# Reading the interface between a minibinder and HesB

The target was the bacterial Fe-S cluster assembly protein HesB.

Target sequence: MNAVPQTLADLKSAIADQHSVLSKRLRQVAQYVMDNPNAIAFGTVAVIAKDASVHPSTLVRFANAFGYSGFSEMQRLFQQKLIQESPSYTERIRIAREELGDDSRDTPLQLLSQFAGASAVALDQLCESISEEDLERAVDILAAAEATHVVGVRRAFVVATYFAYALRHIDRRAYLIDGVGGMYAEQGGAIGKRDAIIATSFHPYAPETQDVAKAAVERGVPLILITDSQLSPLAALASVCFVVRDAEVHGFRALGSTLCLAQALSISLAYRVDKQTVAG

Starting binder sequence: RSFYDELSPEEKALFTQLMREYLRQQGMGPAAVRRTVRETIEQQRPDLDIEAEMQAAIDSGTDPGDQD

The predicted pose of the binder on its target:
């Protein structure tokens, strides 16, 4: 029995379950909704439709498909979530005061404060969004792997570079797939059957990362995915999928939460390997 | 009737602050943020109901959203 979802979590589950049978336009809305919850919470139908590149009636049809009487009823779930899960009210008020009021231009210090505040909020939510089971499984995969290959394109390259550094620092065999010479496929071809791959992929989901990861999974190599959406193209192929929502200020996405996760995984692996050596 | 109108005064302040933060994250300057917040809150009122127009088009089979 498919009741009308009463919470945002239930709606997200329903969208994921029905995604493959939605029409092309409704899948476009589904992707936008999953990727842009704040835009849904704060926007009007007209603004959201423009930003999602759909007709406004497509938004209404999307809501109707999940049992809502209209878009506003569905939108309420996003708005309620924001109020219920907001970080400390005092901290939010302090951040708003630091953004200054009328007509002030942001100084470098104000920009630093904005990034710091938004990142603190994102970090506060990180542990609630990541399951202990997934963390343990990722560490199990990395510990069993003979070598780990790491890939990410554009700003995800920063995360991939950090992983390669961190894994090498704890004496693990780690290889950065950096695509030098345009050779992503050739670098991916070096992934051995007893290795693992970590892919970091954020919207719009670079095809180079997808191609390397898909080829590795086809060979039976476990994939650890770090991404920004459950609807990410690689999510269904991943042995472990971490969905991370980093802070964003002025259209610039931070990497603090993603790097925090990467550090926690790397150190957890170091402890696992150390325990195995001592026991052994 | 709107989500905003049903909020407590404290929740209204919080919702408004979160909206300002979101809009600034989109690159909007302070004066434009204030205007947009005001207009967005006013447009969530029932007497501006573009949804009803779109639902009627869907119900009548004249939905432009099916054009592609």
């Amino acid at each position: 029995m498919n009741a009308v979802p009463q919470t945002l979590a239930d709606l997200k589950s329903a969208i994921a379950d029905q995604h493959s049978v939605l029409s092309k336009r409704l899948r476009q809305v589904a992707q936008y909704v999953m990727d842009n919850p704040n835009a849904i919470a704060f926007g009007t139908v007209a603004v959201i439709a423009k930003d999602a590149s759909v007709h406004p009636s497509t938004l209404v049809r999307f809501a109707n498909a999940f049992g809502y009487s209209g878009f506003s009823e569905m939108q309420r779930l996003f708005q309620q979530k924001l109020i219920q899960e907001s970080p400390s009210y005092t901290e939010r008020i302090r951040i708003a005061r630091e953004e200054l009021g009328d007509d002030s231009r942001d100084t470098p210090l104000q920009l630093l404060s904005q990034f710091a505040g938004a990142s603190a909020v994102a970090l506060d939510q990180l542990c609630e969004s990541i399951s202990e089971e997934d963390l343990e499984r990722a560490v199990d995969i990395l510990a069993a792997a003979e070598a780990t290959h790491v890939v990410g394109v554009r700003r995800a390259f920063v995360v991939a570079t950090y992983f390669a550094y961190a894994l090498r620092h704890i004496d693990r065999r780690a290889y950065l797939i950096d695509g030098v010479g345009g050779m992503y496929a050739e670098q991916g071809g070096a992934i051995g059957k007893r290795d693992a791959i970590i892919a970091t992929s954020f919207h719009p989901y670079a095809p180079e990362t997808q191609d390397v990861a898909k080829a590795a999974v086809e060979r039976g190599v476990p994939l650890i995915l770090i991404t920004d959406s459950q609807l990410s193209p690689l999510a269904a192929l991943a042995s472990v999928c971490f969905v991370v929502r980093d802070a964003e200020v002025h259209g610039f996405r931070a990497l603090g939460s993603t790097l925090c996760l990467a550090q926690a995984l790397s150190i957890s692996l170091a402890y696992r390997v150390d325990k195995q050596t001592v026991a052994g | 009737r709107s989500f905003y109108d049903e909020l407590s005064p404290e929740e209204k302040a919080l919702f408004t602050q979160l909206m300002r933060e979101y809009l600034r994250q989109q690159g909007m300057g302070p004066a434009a943020v204030r205007r947009t917040v005001r207009e967005t809150i006013e447009q969530q009122r029932p007497d501006l109901d573009i949804e009803a127009e779109m639902q009627a088009a869907i119900d009548s089979g004249t939905d432009p959203g099916d054009q592609d």

All structures and outcomes were computed rather than measured, with each effect judged by comparing predicted interfaces.

## The binder's C-terminal loop

Trial 1 combined Gly65Asn and Asp66Trp. The backbone of binder Gly65 had hydrogen-bonded to target Ser57, and binder Asp66 had formed a salt bridge with target Arg61. Predicted binding stayed put, so the starting design remained the parent sequence, the one on which new edits were made. In a shifted pose, the asparagine touched and hydrogen-bonded to target His55, while the tryptophan lay against Arg61. The new contacts may have roughly repaid the lost ones.

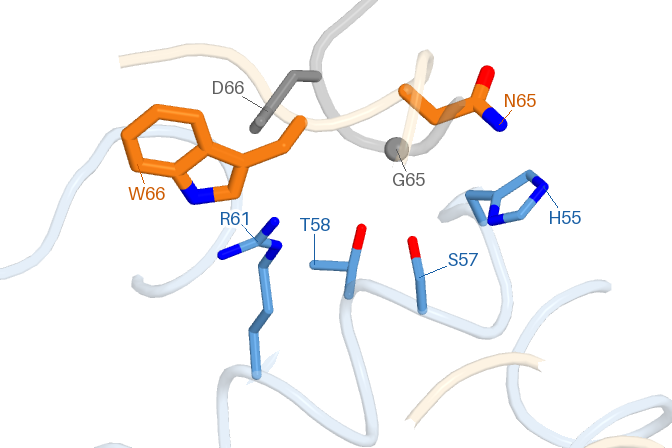
Gly65Asn and Asp66Trp are shown with old side chains in gray, new ones in orange, and target His55, Ser57 and Arg61 in blue. The close-ups each come from a single predicted structure, whose polar contacts are dashed; the text counts only contacts that most of the models share.

## The first helix and the loop beyond it

Trial 2 paired Glu11Asp with Tyr22Ile in the binder's first helix. The glutamate had only grazed target Ile83, whereas the tyrosine had rested against target Asn38 and Phe42. For this variant, predicted binding deteriorated sharply, and the edits were dropped. No reliable pose emerged. Replacing a flat ring with a branched side chain may have spoiled the fit against Phe42, but aspartate also suits helices poorly, so either edit could have been responsible.

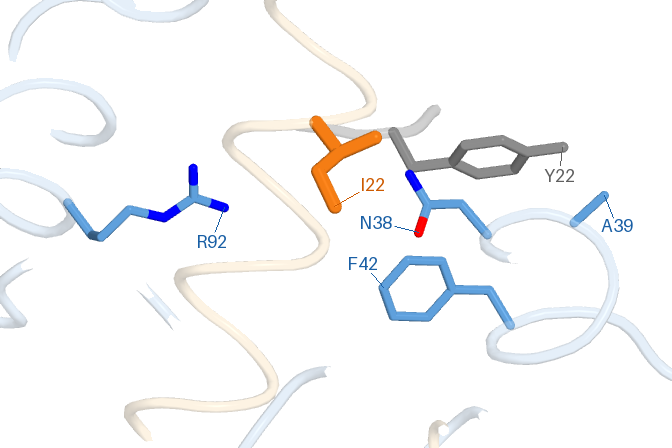
Tyr22Ile is laid onto the parent's pose near target Asn38, Ala39 and Phe42.

Trial 3 made the single edit Gln25Tyr, at a first-helix position with no lasting target contact. In terms of predicted binding, the variant was severely impaired, and it was set aside. The binder could not be placed with confidence. Lost contacts did not explain this, though a bulky ring may have been hard to accommodate.

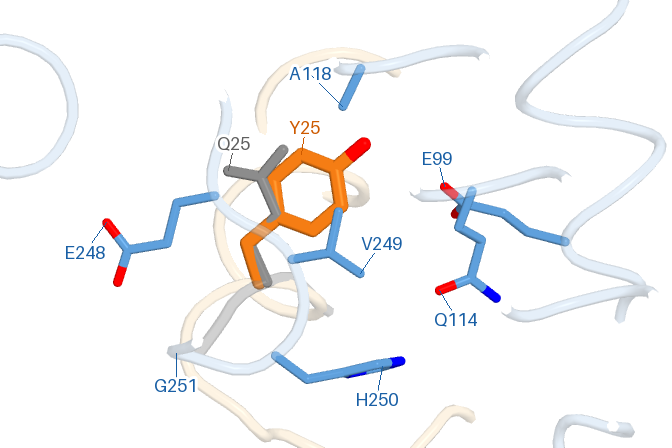
Gln25Tyr is overlaid on the parent's pose, with target Glu248, Val249 and His250 drawn.

Trial 4 combined Tyr22Phe and Arg24Phe. The tyrosine had touched target Asn38 and Phe42, and the arginine had no regular partner. In predicted binding, this pair about matched the parent sequence, which was retained. The pose shifted, with binder Phe22 against target Asn38, Ala39 and Phe42, and binder Phe24 against target Asp103 and His250. This suggested that the ring at position 22 could work without its hydroxyl.

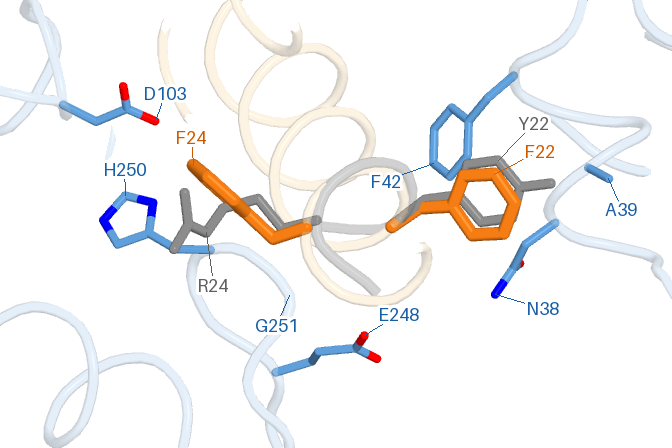
Tyr22Phe and Arg24Phe appear with target Asn38, Phe42, Asp103 and His250, the old binder laid onto the new pose.

Trial 5 introduced Glu11Thr and Glu21Tyr. Binder Glu11 had brushed target Ile83, while binder Glu21 had made no consistent contact. The variant's predicted affinity sank far below that of the parent sequence, and it was discarded. There was no trustworthy pose to inspect. Both variants that replaced Glu11 had now fared badly, but each carried a second edit, so that glutamate's importance remained uncertain.

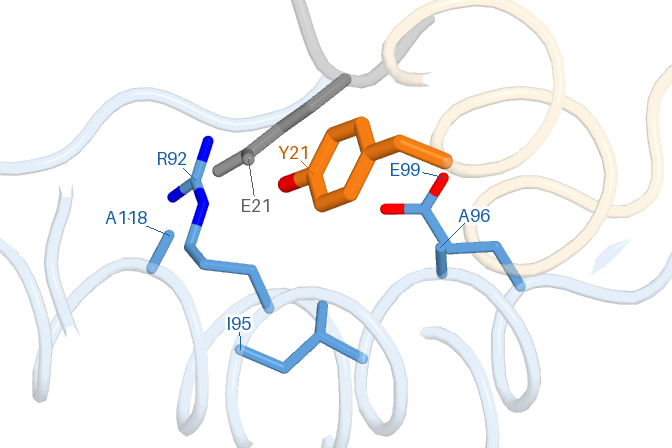
Glu21Tyr is laid onto the parent's pose alongside target Arg92, Ile95 and Glu99.

Trial 6 tested Leu18Ile, where the binder's leucine had nestled against target Phe42 and Leu82. With this edit, predicted binding went down steeply, and the parent sequence stood. Again no dependable pose was found. The two residues are the same size, so shape was the likelier cause: isoleucine branches right beside the backbone, which restricts how it can sit in a helix.

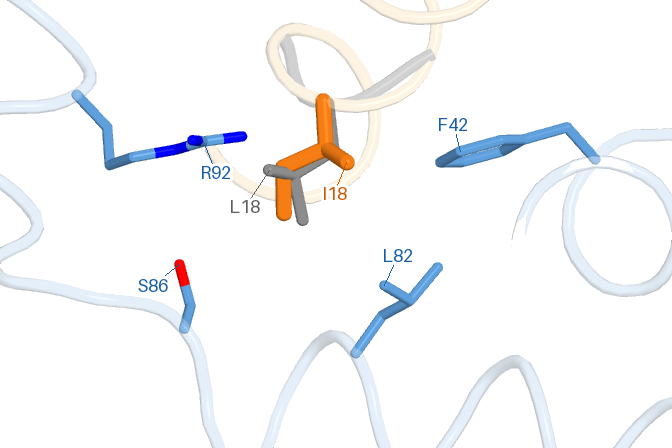
Leu18Ile is superimposed on the parent's pose beside target Phe42 and Leu82.

Trial 7 made the edit Gln26Asp at the end of the first helix, where the glutamine had no persistent contact. For this variant, modelled binding deteriorated greatly, and the edit was not kept. The binder's placement became uncertain, and the contacts offered no explanation. The added charge or a weakened helix might have been to blame.

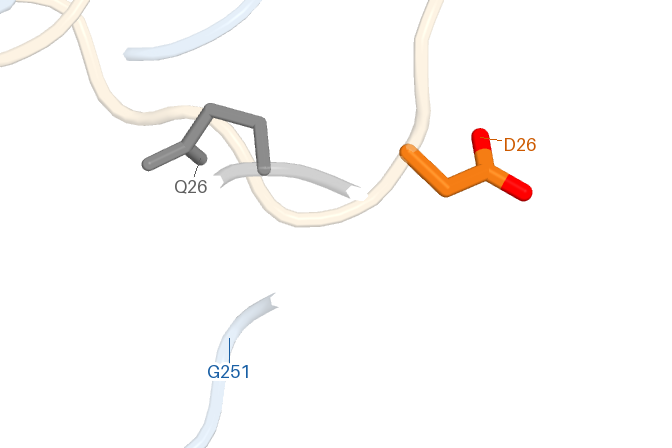
Gln26Asp is laid onto the parent's pose, with target Gly251 drawn.

Trial 8 tested Gly27Gln in the adjoining loop, where the glycine had not steadily engaged the target. As for predicted binding, the variant was impaired, so glycine stayed. The glutamine found no partner either, but the pose moved, and binder Glu51 lost its packing against target Phe71 and its hydrogen bonds to target Ser72. Glycine may have permitted a turn that positioned the second helix.

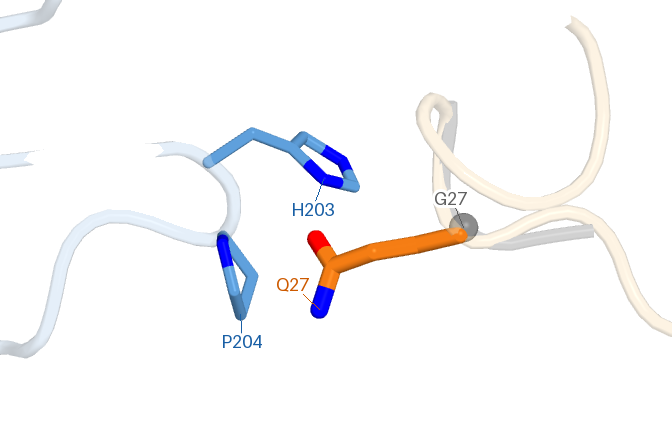
Gly27Gln appears with target His203 and Pro204, the old binder overlaid on the new pose.

## The surface around target Phe42

Trial 9 made the edit Leu18Ala, shortening the side chain that had touched target Phe42 and Leu82. In predicted binding, it outperformed the parent sequence and took its place. The alanine still touched Phe42, and in the shifted pose binder Leu7 reached target Ile83. Alanine favors helices and lacks isoleucine's branch near the backbone, so it may have let the helix settle differently without strain.

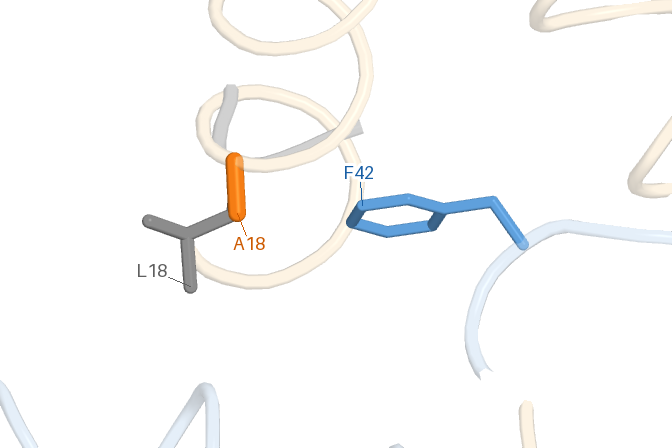
Leu18Ala is shown beside target Phe42, with the old binder laid onto the new pose.

Trial 10 added Gln44Trp in the binder's second helix, where the glutamine had scarcely reached target Gln79. The variant's predicted affinity rose above that of the parent sequence, and the edit was carried forward with Leu18Ala. The tryptophan lay against target Phe42 and Thr44 and hydrogen-bonded to the backbone of target Gly43. As the pose adjusted, binder Glu51 met target Val60, and binder Asp68 hydrogen-bonded to the backbone of target Arg25. Tryptophan probably suited this spot because it offers both a broad nonpolar face and a ring NH that can donate a hydrogen bond.

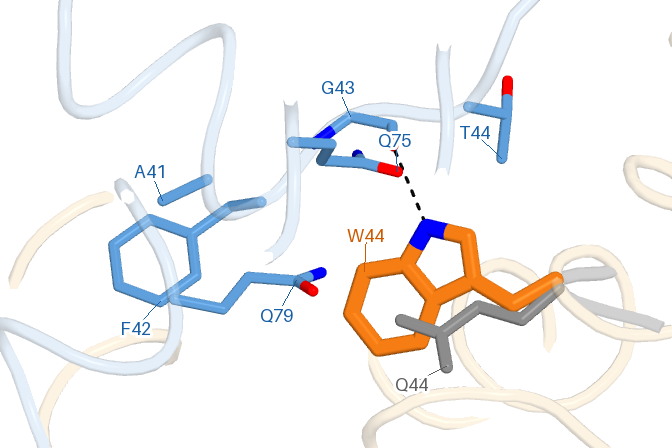
Gln44Trp appears with target Phe42, Gly43 and Thr44, the old binder superimposed on the new pose.

Trial 11 combined Ala18Leu, a reversion, with Pro46Lys. The alanine had touched target Phe42, and the proline, in the second helix, had no stable contact. Predicted binding went up, and this variant became the parent sequence. The leucine again reached target Phe42 and Leu82, while the lysine had no steady partner. The pose shifted, parting binder Asp47 from target Thr44 and breaking the bond from binder Asp68 to target Arg25. Proline cannot donate a backbone hydrogen bond, so replacing it may have steadied the helix. Alternatively, leucine may have fitted better once binder Trp44 was present; the trial did not separate the edits.

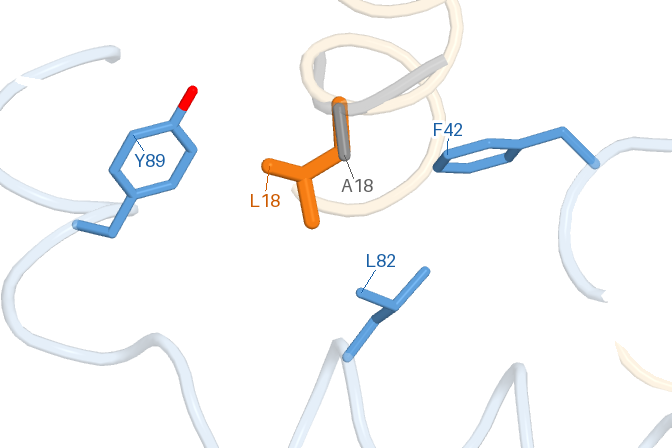
Ala18Leu is shown with target Phe42, Leu82 and Tyr89, the old binder laid onto the new pose.

Trial 12 paired Tyr22Phe with Gln25Ser. The tyrosine had lain against target Asn38, Ala39 and Phe42, while the glutamine still lacked a regular partner. For this variant, predicted binding persisted about unchanged, and neither edit was adopted. The phenylalanine kept the same neighbors, and the serine touched target Tyr205. The hydroxyl at binder position 22 again seemed dispensable, and position 25 seemed to accept a small residue more readily than tyrosine.

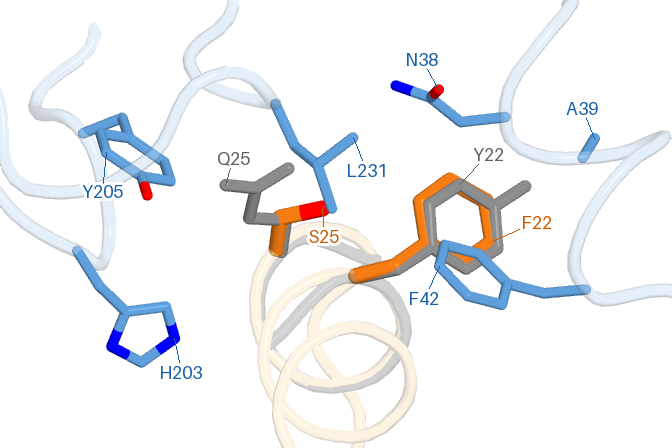
Tyr22Phe and Gln25Ser appear with target Asn38, Phe42 and Tyr205, the old binder overlaid on the new pose.

## Around target Val60 and Arg61

Trial 13 made the second-helix edits Arg34Lys and Ile58Met. The arginine had no sustained contact, and the isoleucine had leaned on target Val60 and Arg61. In terms of computed binding, the variant was essentially unchanged, so the parent sequence stayed. The lysine remained unengaged, the methionine kept both partners, and binder Asp68 picked up a contact with target Lys24. Each edit preserved its residue's general chemistry, which probably explained the tolerance.

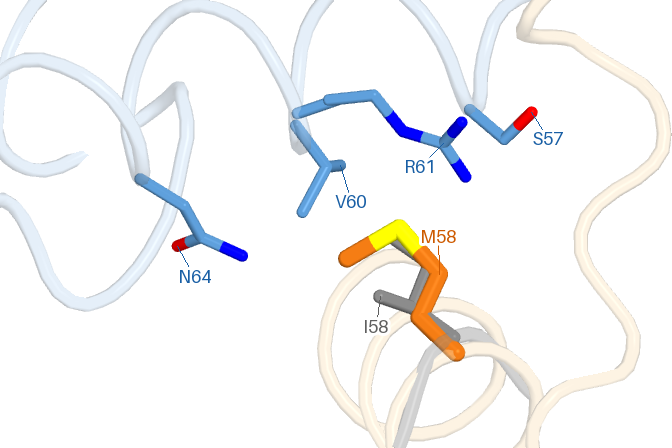
Ile58Met is shown beside target Val60 and Arg61, with the old binder laid onto the new pose.

Trial 14 combined Leu18Phe and Ile58Leu. Binder Leu18 had touched target Phe42 and Leu82, and binder Ile58 had touched target Val60 and Arg61. The pair roughly matched the parent sequence in predicted binding and was not carried forward. Both positions kept their partners, with the phenylalanine adding target Leu231 and the new leucine adding target Ser57. Binder Asp66 gained contacts with target Val54 and His55, but binder Asp63 lost its salt bridge to Arg61. These gains and losses may have cancelled.

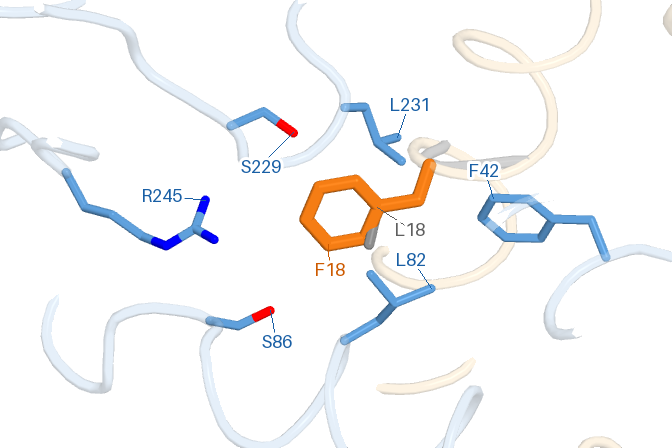
Leu18Phe appears with target Phe42, Leu82 and Leu231, the old binder superimposed on the new pose.

## Polar contacts at target Asn64, Ser72 and Arg76

Trial 15 shortened two acidic side chains with Glu6Asp and Glu51Asp. Binder Glu6 had formed a salt bridge with target Arg76. Binder Glu51 had sat among target Val45, Val60, Phe71 and Ser72, hydrogen-bonding to the backbone of the last two and to the serine's side chain. Predicted affinity stayed about level with that of the parent sequence, which was kept. The salt bridge and hydrogen bonds survived, although binder Asp51 now packed against target Gly70 and Phe71. The carboxylates probably mattered more than side-chain length.

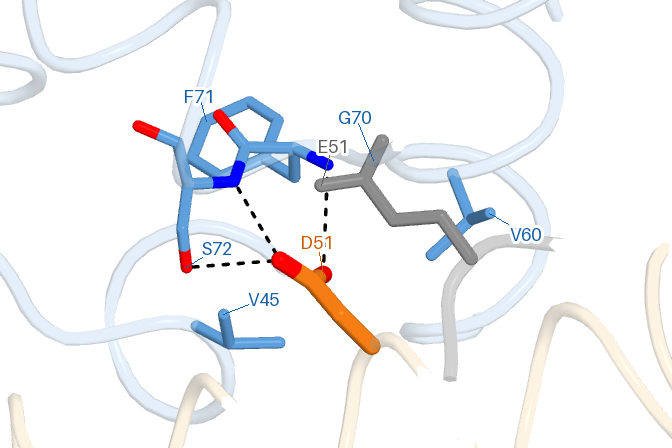
Glu51Asp is shown among target Val45, Val60, Gly70, Phe71 and Ser72.

Trial 16 tested Ser2Thr in the binder's N-terminal loop, where the serine had only skimmed target Arg76. Predicted binding stayed put, and the edit was left behind. The threonine touched Arg76 just as lightly, so its extra methyl group apparently had little to do.

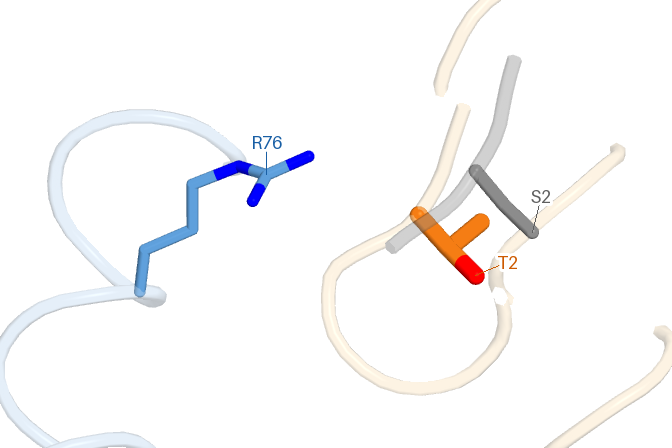
Ser2Thr is shown beside target Arg76.

Trial 17 made the edit Gln55Asn in the second helix, where the glutamine had hydrogen-bonded to target Asn64. For this variant, expected binding remained much the same, and the parent sequence was retained. The asparagine kept that bond and added one to the backbone of target Ser69. The extra bond may have brought little because polar groups must give up bonds to water in order to pair.

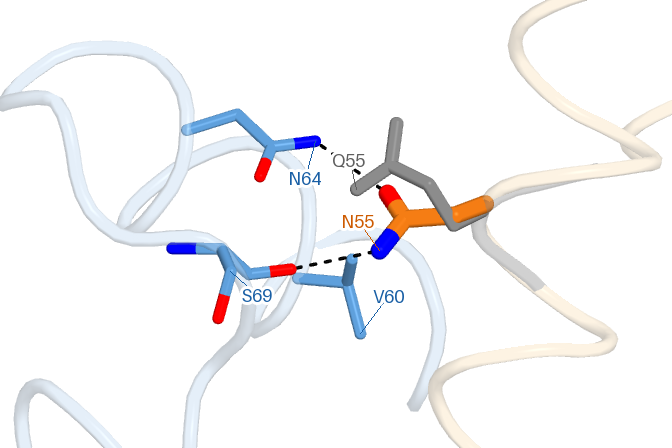
Gln55Asn appears with target Val60, Asn64 and Ser69, the old binder laid onto the new pose.

## The whole interface

The best design came from trial 11. It differed from the start only by Gln44Trp and Pro46Lys, yet it was predicted to bind far better, with a confidently modelled interface.

Final binder sequence: RSFYDELSPEEKALFTQLMREYLRQQGMGPAAVRRTVRETIEQWRKDLDIEAEMQAAIDSGTDPGDQD

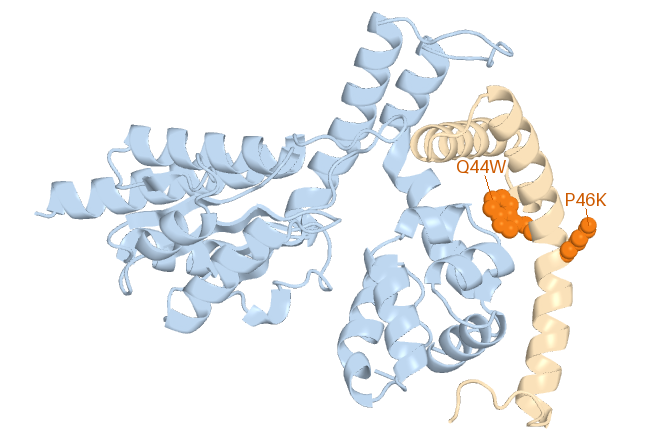
The final complex is shown with the target in pale blue, the binder in pale orange, and the side chains changed by Gln44Trp and Pro46Lys as orange spheres.

The predictions favored a binder that covered target Phe42, Leu82 and Ile83 with nonpolar side chains, supplied by binder Phe3, Leu14, Phe15, Leu18, Met19 and Tyr22. They also favored tryptophan at binder position 44, which extended that cover and hydrogen-bonded to the backbone of target Gly43. Binder position 22 accepted tyrosine or phenylalanine, and position 18 accepted leucine, alanine or phenylalanine in the backgrounds tried. Binder Met54 and Ile58 covered a second patch around target Val60, with methionine or leucine also tolerated at position 58.

Around these patches, the favored designs kept an acid at binder position 6 for target Arg76, a carboxylate at 51 for target Phe71 and Ser72, and an amide at 55 for target Asn64. In the best design, binder Asp63 also paired with target Ser57 and Arg61, and lysine replaced proline at binder position 46, an edit never tested alone.

The predictions argued against isoleucine at binder position 18, tyrosine at 25, aspartate at 26 and glutamine at 27, even though the original residues at the last three made no steady contact. They also disfavored Glu11Asp with Tyr22Ile and Glu11Thr with Glu21Tyr, so the cautious choice was to keep both glutamates and an aromatic ring at position 22.